The binder, an antibody Fv, covers a mostly hydrophobic patch of β-strands on the molybdopterin synthase sulfur carrier subunit from Gammaproteobacteria, along with neighboring loops and the C-terminal tail.

Target sequence: MVQLQFFASIREALGVGDEQLELPEDVRTVMELRYWLQQRSANWDQALSGTNILTAINHELVQGDANITDGDEIAWFPPVTGG

Starting Fv: VH: QVQLQESGPGLVKPSETLSLTCTVSGGSINGEDYLWGWIRQPPGKGLEWIGSINYLGIKNYNPSLKSRVTISVDTSKNQFSLKMNSMTAADTAVYYCARHDGDDDDDDDDDNDIPLHYWGQGTLVTVSS VL: QSALTQPPSVSGAPGQRVAISCTGSSANIGAGRSVHWYQQLPRTAPKLLIYGNSKRPSGVPDRFSGSQSGTSASLVITGLQPEDEADYFCQSLEAENYSIVFGTGTKVTVL

Predicted complex (target, then binder):
Amino acid sequence: MVQLQFFASIREALGVGDEQLELPEDVRTVMELRYWLQQRSANWDQALSGTNILTAINHELVQGDANITDGDEIAWFPPVTGG
Amino acid sequence: QVQLQESGPGLVKPSETLSLTCTVSGGSINGEDYLWGWIRQPPGKGLEWIGSINYLGIKNYNPSLKSRVTISVDTSKNQFSLKMNSMTAADTAVYYCARHDGDDDDDDDDDNDIPLHYWGQGTLVTVSS
Amino acid sequence: QSALTQPPSVSGAPGQRVAISCTGSSANIGAGRSVHWYQQLPRTAPKLLIYGNSKRPSGVPDRFSGSQSGTSASLVITGLQPEDEADYFCQSLEAENYSIVFGTGTKVTVL
């Protein structure tokens, strides 16, 4: 069981800010989870398709691909643009 | 105009924890356009980034310091803080807090690639037995 | 975390041109990350001098200019003034982990 969070323009595009999810058996990393979420609909695909979307695990920014552990909190958010 | 001011002890004993606070005035720490960072400079040496935090509490740390650093934000006090465990003499430095922000006209999609625009005055922390 | 390489010092007489190099790698400047420059006067906090490779914040004289090419960047000071005597640091971002990396610093001496 993991906790998903979506912020800012991603939250607005999806219409949801958070979700509890039992990880699918074949999803073990943040990039695999992002891809799995993108398969839900065209709207999910587009909302999570940006090349500069940032990911955090347990409130720490992650680099590249990272493993997910049961109980993790995983967030997607756009970068800071500087106004 | 935003202003940042560091506060905390100037002297820390070896192996103890440093605790510093940055108080932000003239602007809100809750803005989604900014990152809030800690930087240090040993006397006579260069600048070293310690870590940064955004308004959501999402942190990014210097990999070489990550195991002993915690940065946090307190939105109710308009402050963010640094804790650094296991201090040694090598950690003697001036510690700065700063706000990352960018060009007000910038339409680039830069991924947290924004400069350290506003700095505190710095506070010297000496680690001595 | 790798530092950006700068010459330890440069010097010039008033009115002359000096240039400060900032050498990075394919992991930062070469990956399209911006270079920012900071001026640090003695016993003061650093001050943003150039951002986004070549942009000047309000209040920075136009005798300061920045450029970037390949994996390197350059800060040029023309019409060198006594008040330009300071330490100068470049800064970029590691592309993969968003770590901030500073240059090793350059002391500018005005003769």
């Amino acid at each position: 069981m993991v906790q998903l969070q979506f912020f800012a323009s991603i939250r607005e595009a999806l219409g949801v800010g958070d979700e509890q999810l039992e990880l699918p058996e074949d999803v073990r990393t943040v990039m695999e989870l992002r891809y799995w979420l993108q398969q839900r609909s065209a709207n999910w695909d587009q909302a999570l398709s940006g090349t500069n979307i940032l990911t955090a695990i347990n409130h720490e920014l992650v680099q590249g691909d990272a493993n997910i552990t049961d109980g993790d909190e995983i967030a997607w958010f756009p970068p800071v643009t500087g106004g | 105009q935003v202003q940042l001011q560091e506060s905390g002890p100037g002297l820390v004993k070896p192996s103890e924890t440093l605790s510093l606070t940055c108080t932000v005035s003239g602007g809100s720490i809750n803005g989604e356009d900014y990152l809030w960072g800690w930087i240090r400079q040993p006397p006579g040496k260069g600048l070293e980034w310690i870590g940064s935090i955004n308004y959501l509490g999402i942190k990014n740390y210097n990999p070489s310091l990550k195991s002993r650093v915690t940065i946090s934000v307190d939105t109710s006090k308009n402050q963010f803080s640094l804790k650094m465990n296991s201090m040694t003499a090598a950690d003697t430095a001036v510690y700065y807090c700063a706000r990352h922000d960018g060009d007000d006209d910038d339409d680039d999609d830069d991924d947290n690639d924004i400069p350290l625009h506003y700095w505190g005055q710095g506070t010297l922390v000496t680690v001595s037995s | 975390q790798s530092a950006l390489t700068q010459p330890p010092s440069v010097s010039g007489a008033p009115g002359q041109r000096v240039a400060i190099s900032c050498t990075g790698s394919s992991a930062n400047i070469g990956a399209g990350r911006s270079v920012h420059w900071y001026q640090q006067l003695p016993r003061t906090a650093p001050k943003l001098l150039i951002y986004g490779n070549s942009k000047r914040p309000s209040g920075v004289p136009d005798r300061f200019s920045g450029s970037q090419s390949g994996t390197s960047a350059s800060l040029v000071i023309t019409g060198l003034q006594p008040e330009d005597e300071a330490d100068y640091f470049c800064q970029s971002l590691e592309a993969e982990n968003y770590s901030i990396v500073f240059g090793t610093g350059t002391k500018v001496t005005v003769l």

Numbering is sequential along each chain, and binder residues are labeled heavy or light. At the start, CDR-H2 lies across target Phe7, Ala56 and Phe77 and pairs its backbone with target His59 and Leu61. CDR-H1 and CDR-H3 meet the tail around target Val80, while CDR-L3 reaches target Leu54, Leu61 and Gln63. All structures and outcomes here are computed, and none has been tested experimentally.

## Design 1: heavy 33 and 56

With heavy Asp33→Asn + Leu56→Arg, predicted affinity falls below that of the starting Fv, our first incumbent. There, heavy Asp33 touches target Gly83 and heavy Leu56 rests on target Phe7; the variant cannot be placed reliably. A charged side chain may suit that aromatic ring poorly, but either substitution could be responsible.

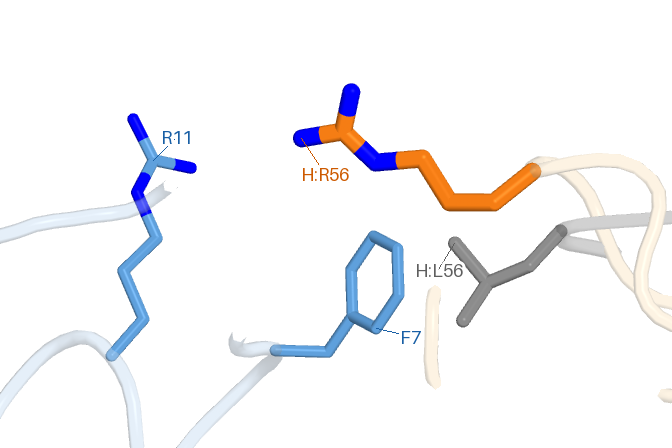
Heavy Leu56→Arg beside target Phe7 and Arg11, with the old side chain gray, the new one orange and target residues blue. Here and below, any dashes link polar atoms that lie close in one sampled model; only those that persist from model to model count as bonds in the text.

## Design 2: heavy 54 and 102

Heavy Asn54→Gln + Gly102→Arg is computed to be unfavorable. The original residues, in CDR-H2 and CDR-H3, only graze target Phe77 and Gly82, respectively. Both replacements are larger and may not fit, though no dependable binding mode emerges to confirm this.

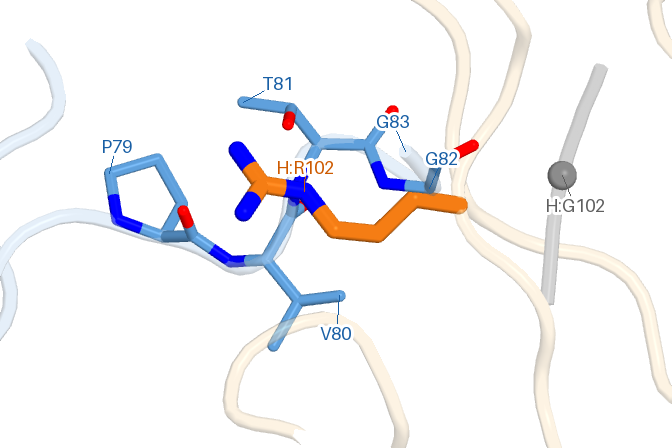
Heavy Gly102→Arg, overlaid on the earlier design's pose, beside target Pro79 through Gly83.

## Design 3: heavy 35 and 58

Heavy Leu35→Val + Ile58→Leu ranks lower. In the incumbent, heavy Leu35 leans on target Val80, and heavy Ile58 nestles among target Ala56, His59, Leu61 and Phe77. Both positions stay hydrophobic, yet the pose becomes uncertain, suggesting that shape matters at one or both.

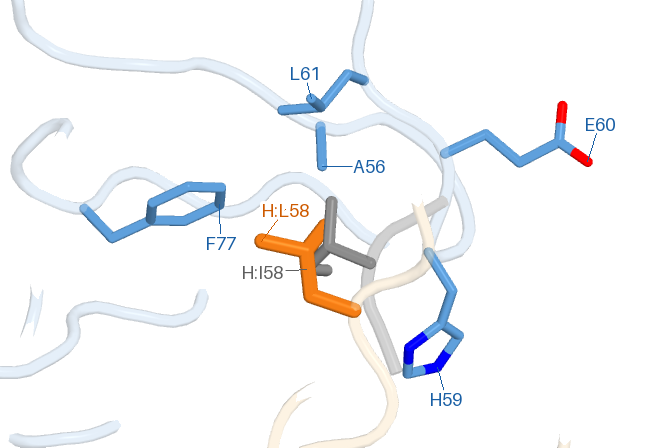
Heavy Ile58→Leu among target Ala56, His59, Leu61 and Phe77.

## Design 4: heavy 56

Heavy Leu56→Phe leaves predicted affinity about unchanged, and the incumbent stays. The ring meets target Phe7 as the leucine does, while heavy Asn112 loses its hydrogen bond to the backbone of target Val80. Aromatic character alone seems to offer no net gain.

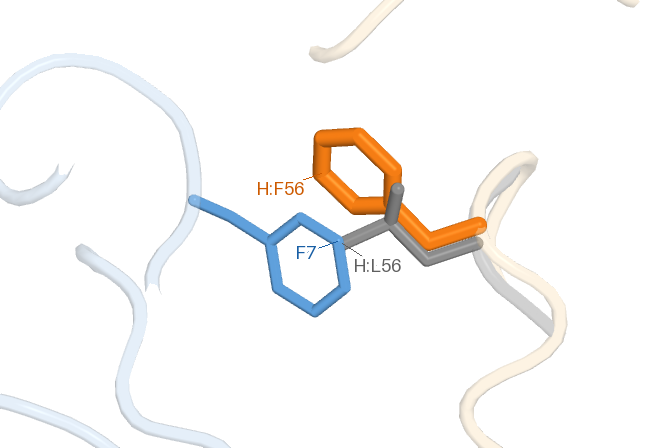
Heavy Leu56→Phe next to target Phe7.

## Design 5: heavy 33 and 59

Heavy Asp33→Ser + Lys59→Asn is predicted to be harmless but no better, and is not kept. Heavy Ser33 gives up the contact with target Gly83 and only brushes target Val80 and Thr81. Heavy Asn59 retains the hydrogen bonds to target His59 and Leu61; these run between backbones, which probably explains the tolerance.

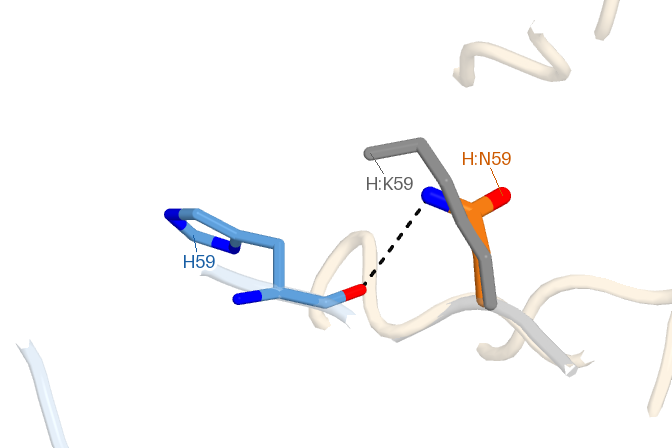
Heavy Lys59→Asn beside target His59.

## Design 6: heavy 56

Predicted affinity rises with heavy Leu56→Tyr, and this becomes the incumbent. Tyrosine keeps the contact with target Phe7, adds one with target His59 and hydrogen-bonds to target Glu73. Elsewhere, heavy Glu32 now meets target Ala8, and heavy Ile114 meets target Thr81. Since phenylalanine brings no gain, the hydroxyl is the likely difference, letting one side chain serve both the hydrophobic patch and its polar rim.

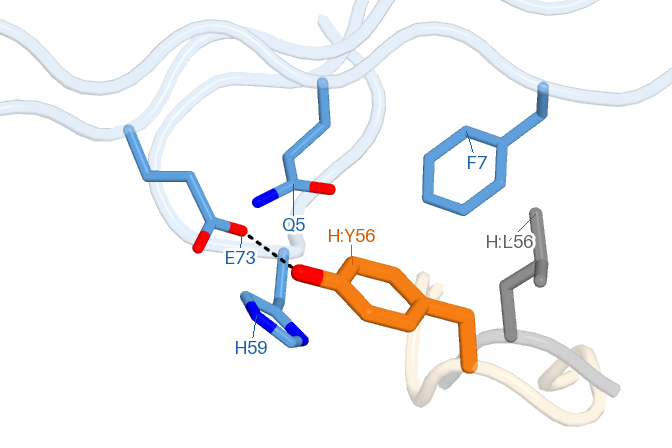
Heavy Leu56→Tyr with target Gln5, Phe7, His59 and Glu73.

## Design 7: heavy 55 and 58

Heavy Tyr55→Trp + Ile58→Phe is predicted to destabilize the complex severely. Heavy Tyr55 only skims target Phe7, whereas heavy Ile58 sits against target Ala56, His59 and Phe77. With both enlarged, no convincing pose remains, perhaps because the bulk holds CDR-H2 away from its backbone partners.

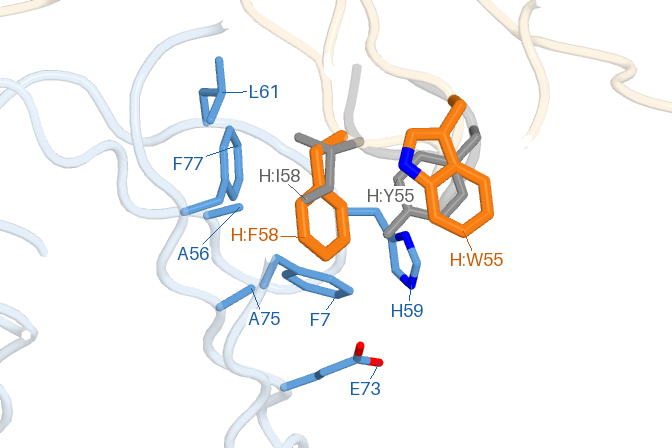
Heavy Tyr55→Trp + Ile58→Phe near target Phe7, Ala56, His59 and Phe77.

## Design 8: light 97

Light Asn97→Ile ranks level with the incumbent and is not adopted. Either side chain lies against target Gln63. In CDR-H3, heavy Asn112 loses its hydrogen bond to target Val80 and heavy Ile114 leaves target Val80 and Thr81, without evident net cost.

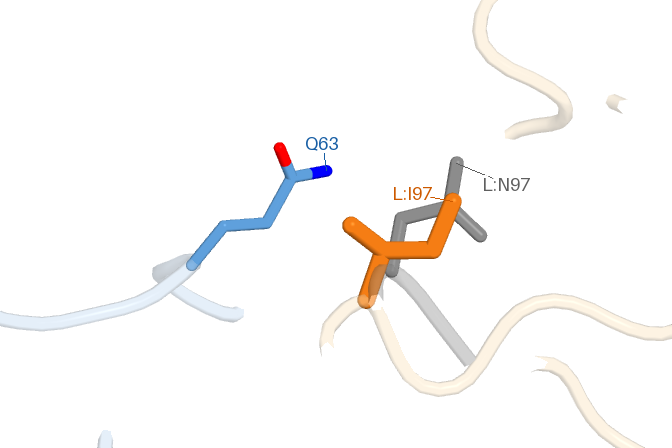
Light Asn97→Ile beside target Gln63.

## Design 9: heavy 57 and light 97

Heavy Gly57→Thr + light Asn97→Ile is predicted to stabilize the complex, and both are carried forward. Where glycine hardly reaches target His59, threonine hydrogen-bonds to it, while light Ile97 now only grazes target Gln63. Heavy Asp111 gains a contact with target Pro79, but heavy Glu32, Tyr56 and Asn112 lose interactions with target Ala8, His59 and Val80, respectively. Because the light substitution is neutral alone, the threonine probably supplies the gain, though the two could cooperate.

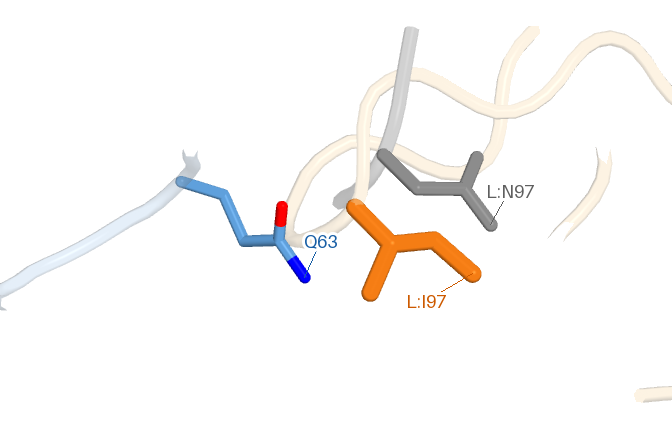
Light Asn97→Ile with target Gln63.

## Design 10: heavy 33 and 56

Predicted affinity falls sharply with heavy Asp33→Glu + Tyr56→Ser. In the incumbent, heavy Asp33 merely brushes target Val80, while heavy Tyr56 covers target Phe7. The variant has no trustworthy pose. Serine is plausibly too small to replace the ring, although its effect is not isolated.

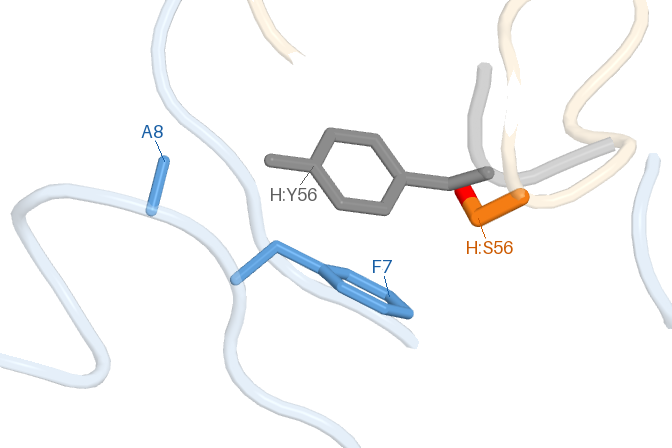
Heavy Tyr56→Ser near target Phe7 and Ala8.

## Design 11: heavy 56

On its own, heavy Tyr56→Arg ranks far lower. The tyrosine's packing against target Phe7 gives way to a complex that cannot be modelled with confidence. A flexible, charged side chain seems a poor partner for this patch, consistent with design 1.

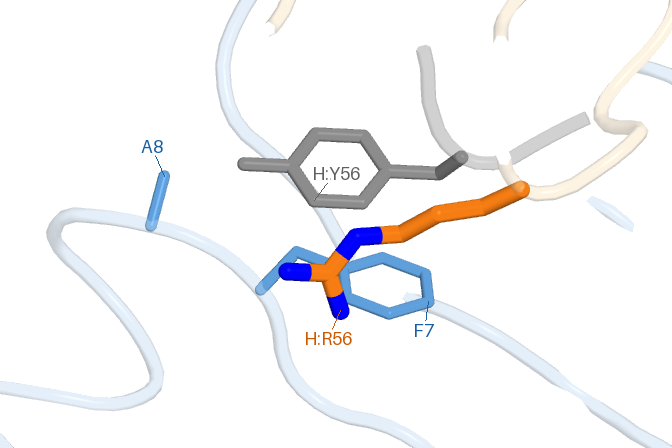
Heavy Tyr56→Arg near target Phe7 and Ala8.

## Design 12: heavy 56 and 109

Heavy Tyr56→Phe + Asp109→Glu is predicted to be harmful. Either ring contacts target Phe7, and neither acid at heavy 109, in CDR-H3, holds a steady contact, so the contacts do not explain the drop. The missing hydroxyl is a candidate, but its bond to target Glu73 is no longer evident in this incumbent.

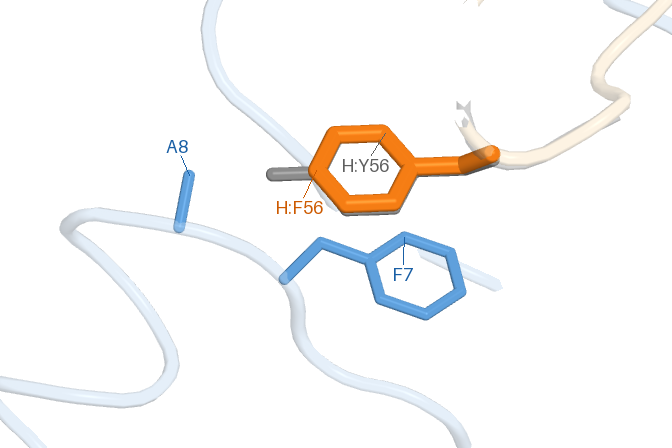
Heavy Tyr56→Phe near target Phe7 and Ala8.

## Design 13: heavy 59 and 112

Heavy Lys59→Arg + Asn112→Gly is computed to be favorable and becomes the incumbent. Arginine preserves the backbone pairing with target His59 and Leu61. Heavy Asn112 only skims target Pro79 and Val80, whereas glycine forms a backbone-to-backbone hydrogen bond with that valine; heavy Asp111 meanwhile leaves target Pro79. Glycine's flexibility may help CDR-H3 settle against the tail, but the arginine could equally contribute.

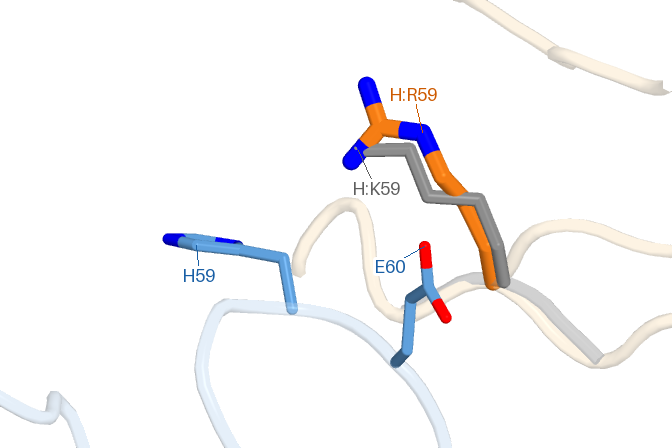
Heavy Lys59→Arg beside target His59 and Glu60.

## Design 14: heavy 35 and 115

Heavy Leu35→Glu + Pro115→Glu is predicted to be helpful, and both are kept. Heavy Glu35 lies against target Val80 as leucine does, presumably through its methylene groups, and heavy 115 has no stable contact before or after. Heavy Asp111 loses a hydrogen bond to target Asn52, while heavy Gly112 and Ile114 lose their hold on target Val80. These contacts do not account for the gain.

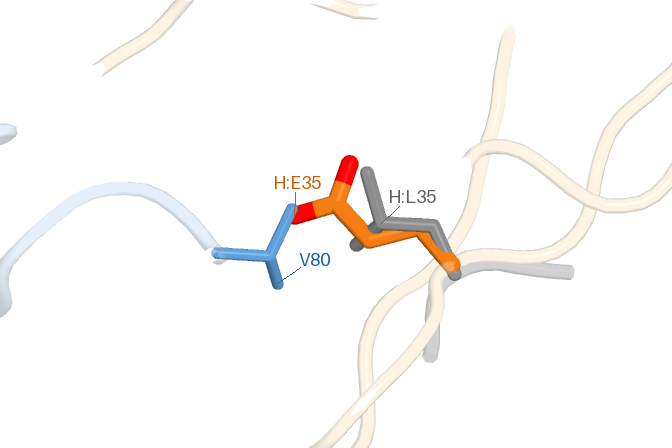
Heavy Leu35→Glu next to target Val80.

## Design 15: heavy 114 and light 98

Heavy Ile114→Leu + light Tyr98→Ile is computed to be strongly unfavorable. Heavy 114 only grazes target Val80 in either form. Light Tyr98 spans target Leu54 and Leu61, but isoleucine reaches just the latter, and heavy Ile58 also loses contact with target Phe7. Poorer coverage of this hydrophobic surface is the likelier cause, though neither substitution is tested alone.

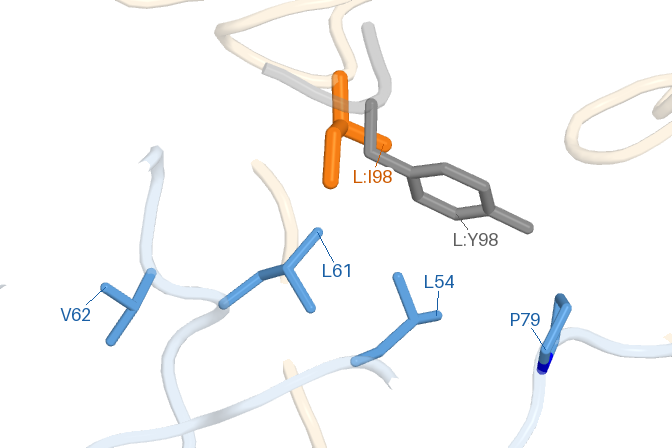
Light Tyr98→Ile among target Leu54, Leu61, Val62 and Pro79.

## Design 16: heavy 58 and 103

With heavy Ile58→Trp + Asp103→Tyr, predicted affinity falls steeply. The incumbent's heavy Ile58 is surrounded by target Phe7, Ala56, His59, Leu61 and Phe77, while heavy Asp103 scarcely reaches target Thr81. No reliable pose survives. Tryptophan probably overfills the site, although the new tyrosine may share the blame.

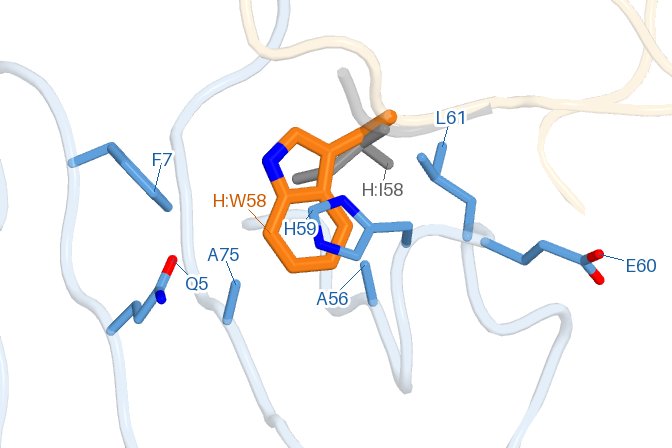
Heavy Ile58→Trp among target Phe7, Ala56, His59 and Leu61.

## What the predictions favor

Design 14 is the best overall and ranks far higher than the start, with a confidently predicted interface. It carries heavy Leu35→Glu + Leu56→Tyr + Gly57→Thr + Lys59→Arg + Asn112→Gly + Pro115→Glu, together with light Asn97→Ile.

Final Fv: VH: QVQLQESGPGLVKPSETLSLTCTVSGGSINGEDYEWGWIRQPPGKGLEWIGSINYYTIRNYNPSLKSRVTISVDTSKNQFSLKMNSMTAADTAVYYCARHDGDDDDDDDDDGDIELHYWGQGTLVTVSS VL: QSALTQPPSVSGAPGQRVAISCTGSSANIGAGRSVHWYQQLPRTAPKLLIYGNSKRPSGVPDRFSGSQSGTSASLVITGLQPEDEADYFCQSLEAEIYSIVFGTGTKVTVL

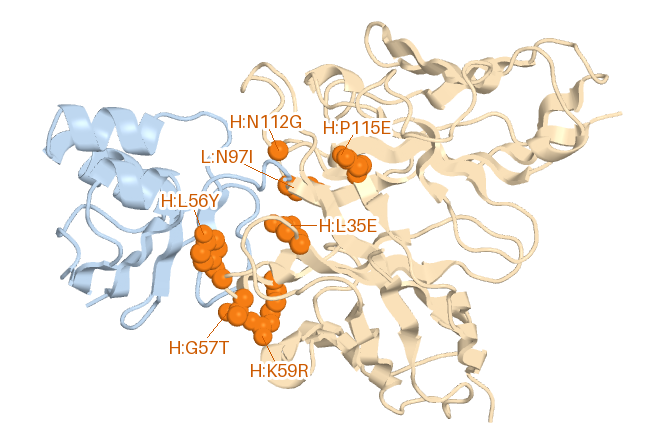
The final complex, with the target pale blue, the binder pale orange and side chains that differ from the start as orange spheres.

The predictions favor an interface built around CDR-H2: tyrosine at heavy 56 against target Phe7, a small hydrogen-bonding side chain at heavy 57 for target His59, and isoleucine at heavy 58 in the hydrophobic center. Heavy 59 pairs through its backbone, whether lysine, asparagine or arginine. Alongside, a broad aromatic residue at light 98 appears preferred over target Leu54 and Leu61.

Contacts with the tail are more changeable. Glycine at heavy 112 and glutamates at heavy 35 and 115 belong to favorable pairs, but their individual worth is unknown. The predictions argue most directly against arginine at heavy 56 and, from paired substitutions, against serine there, reshaping or enlarging heavy Ile58, and removing the ring of light Tyr98.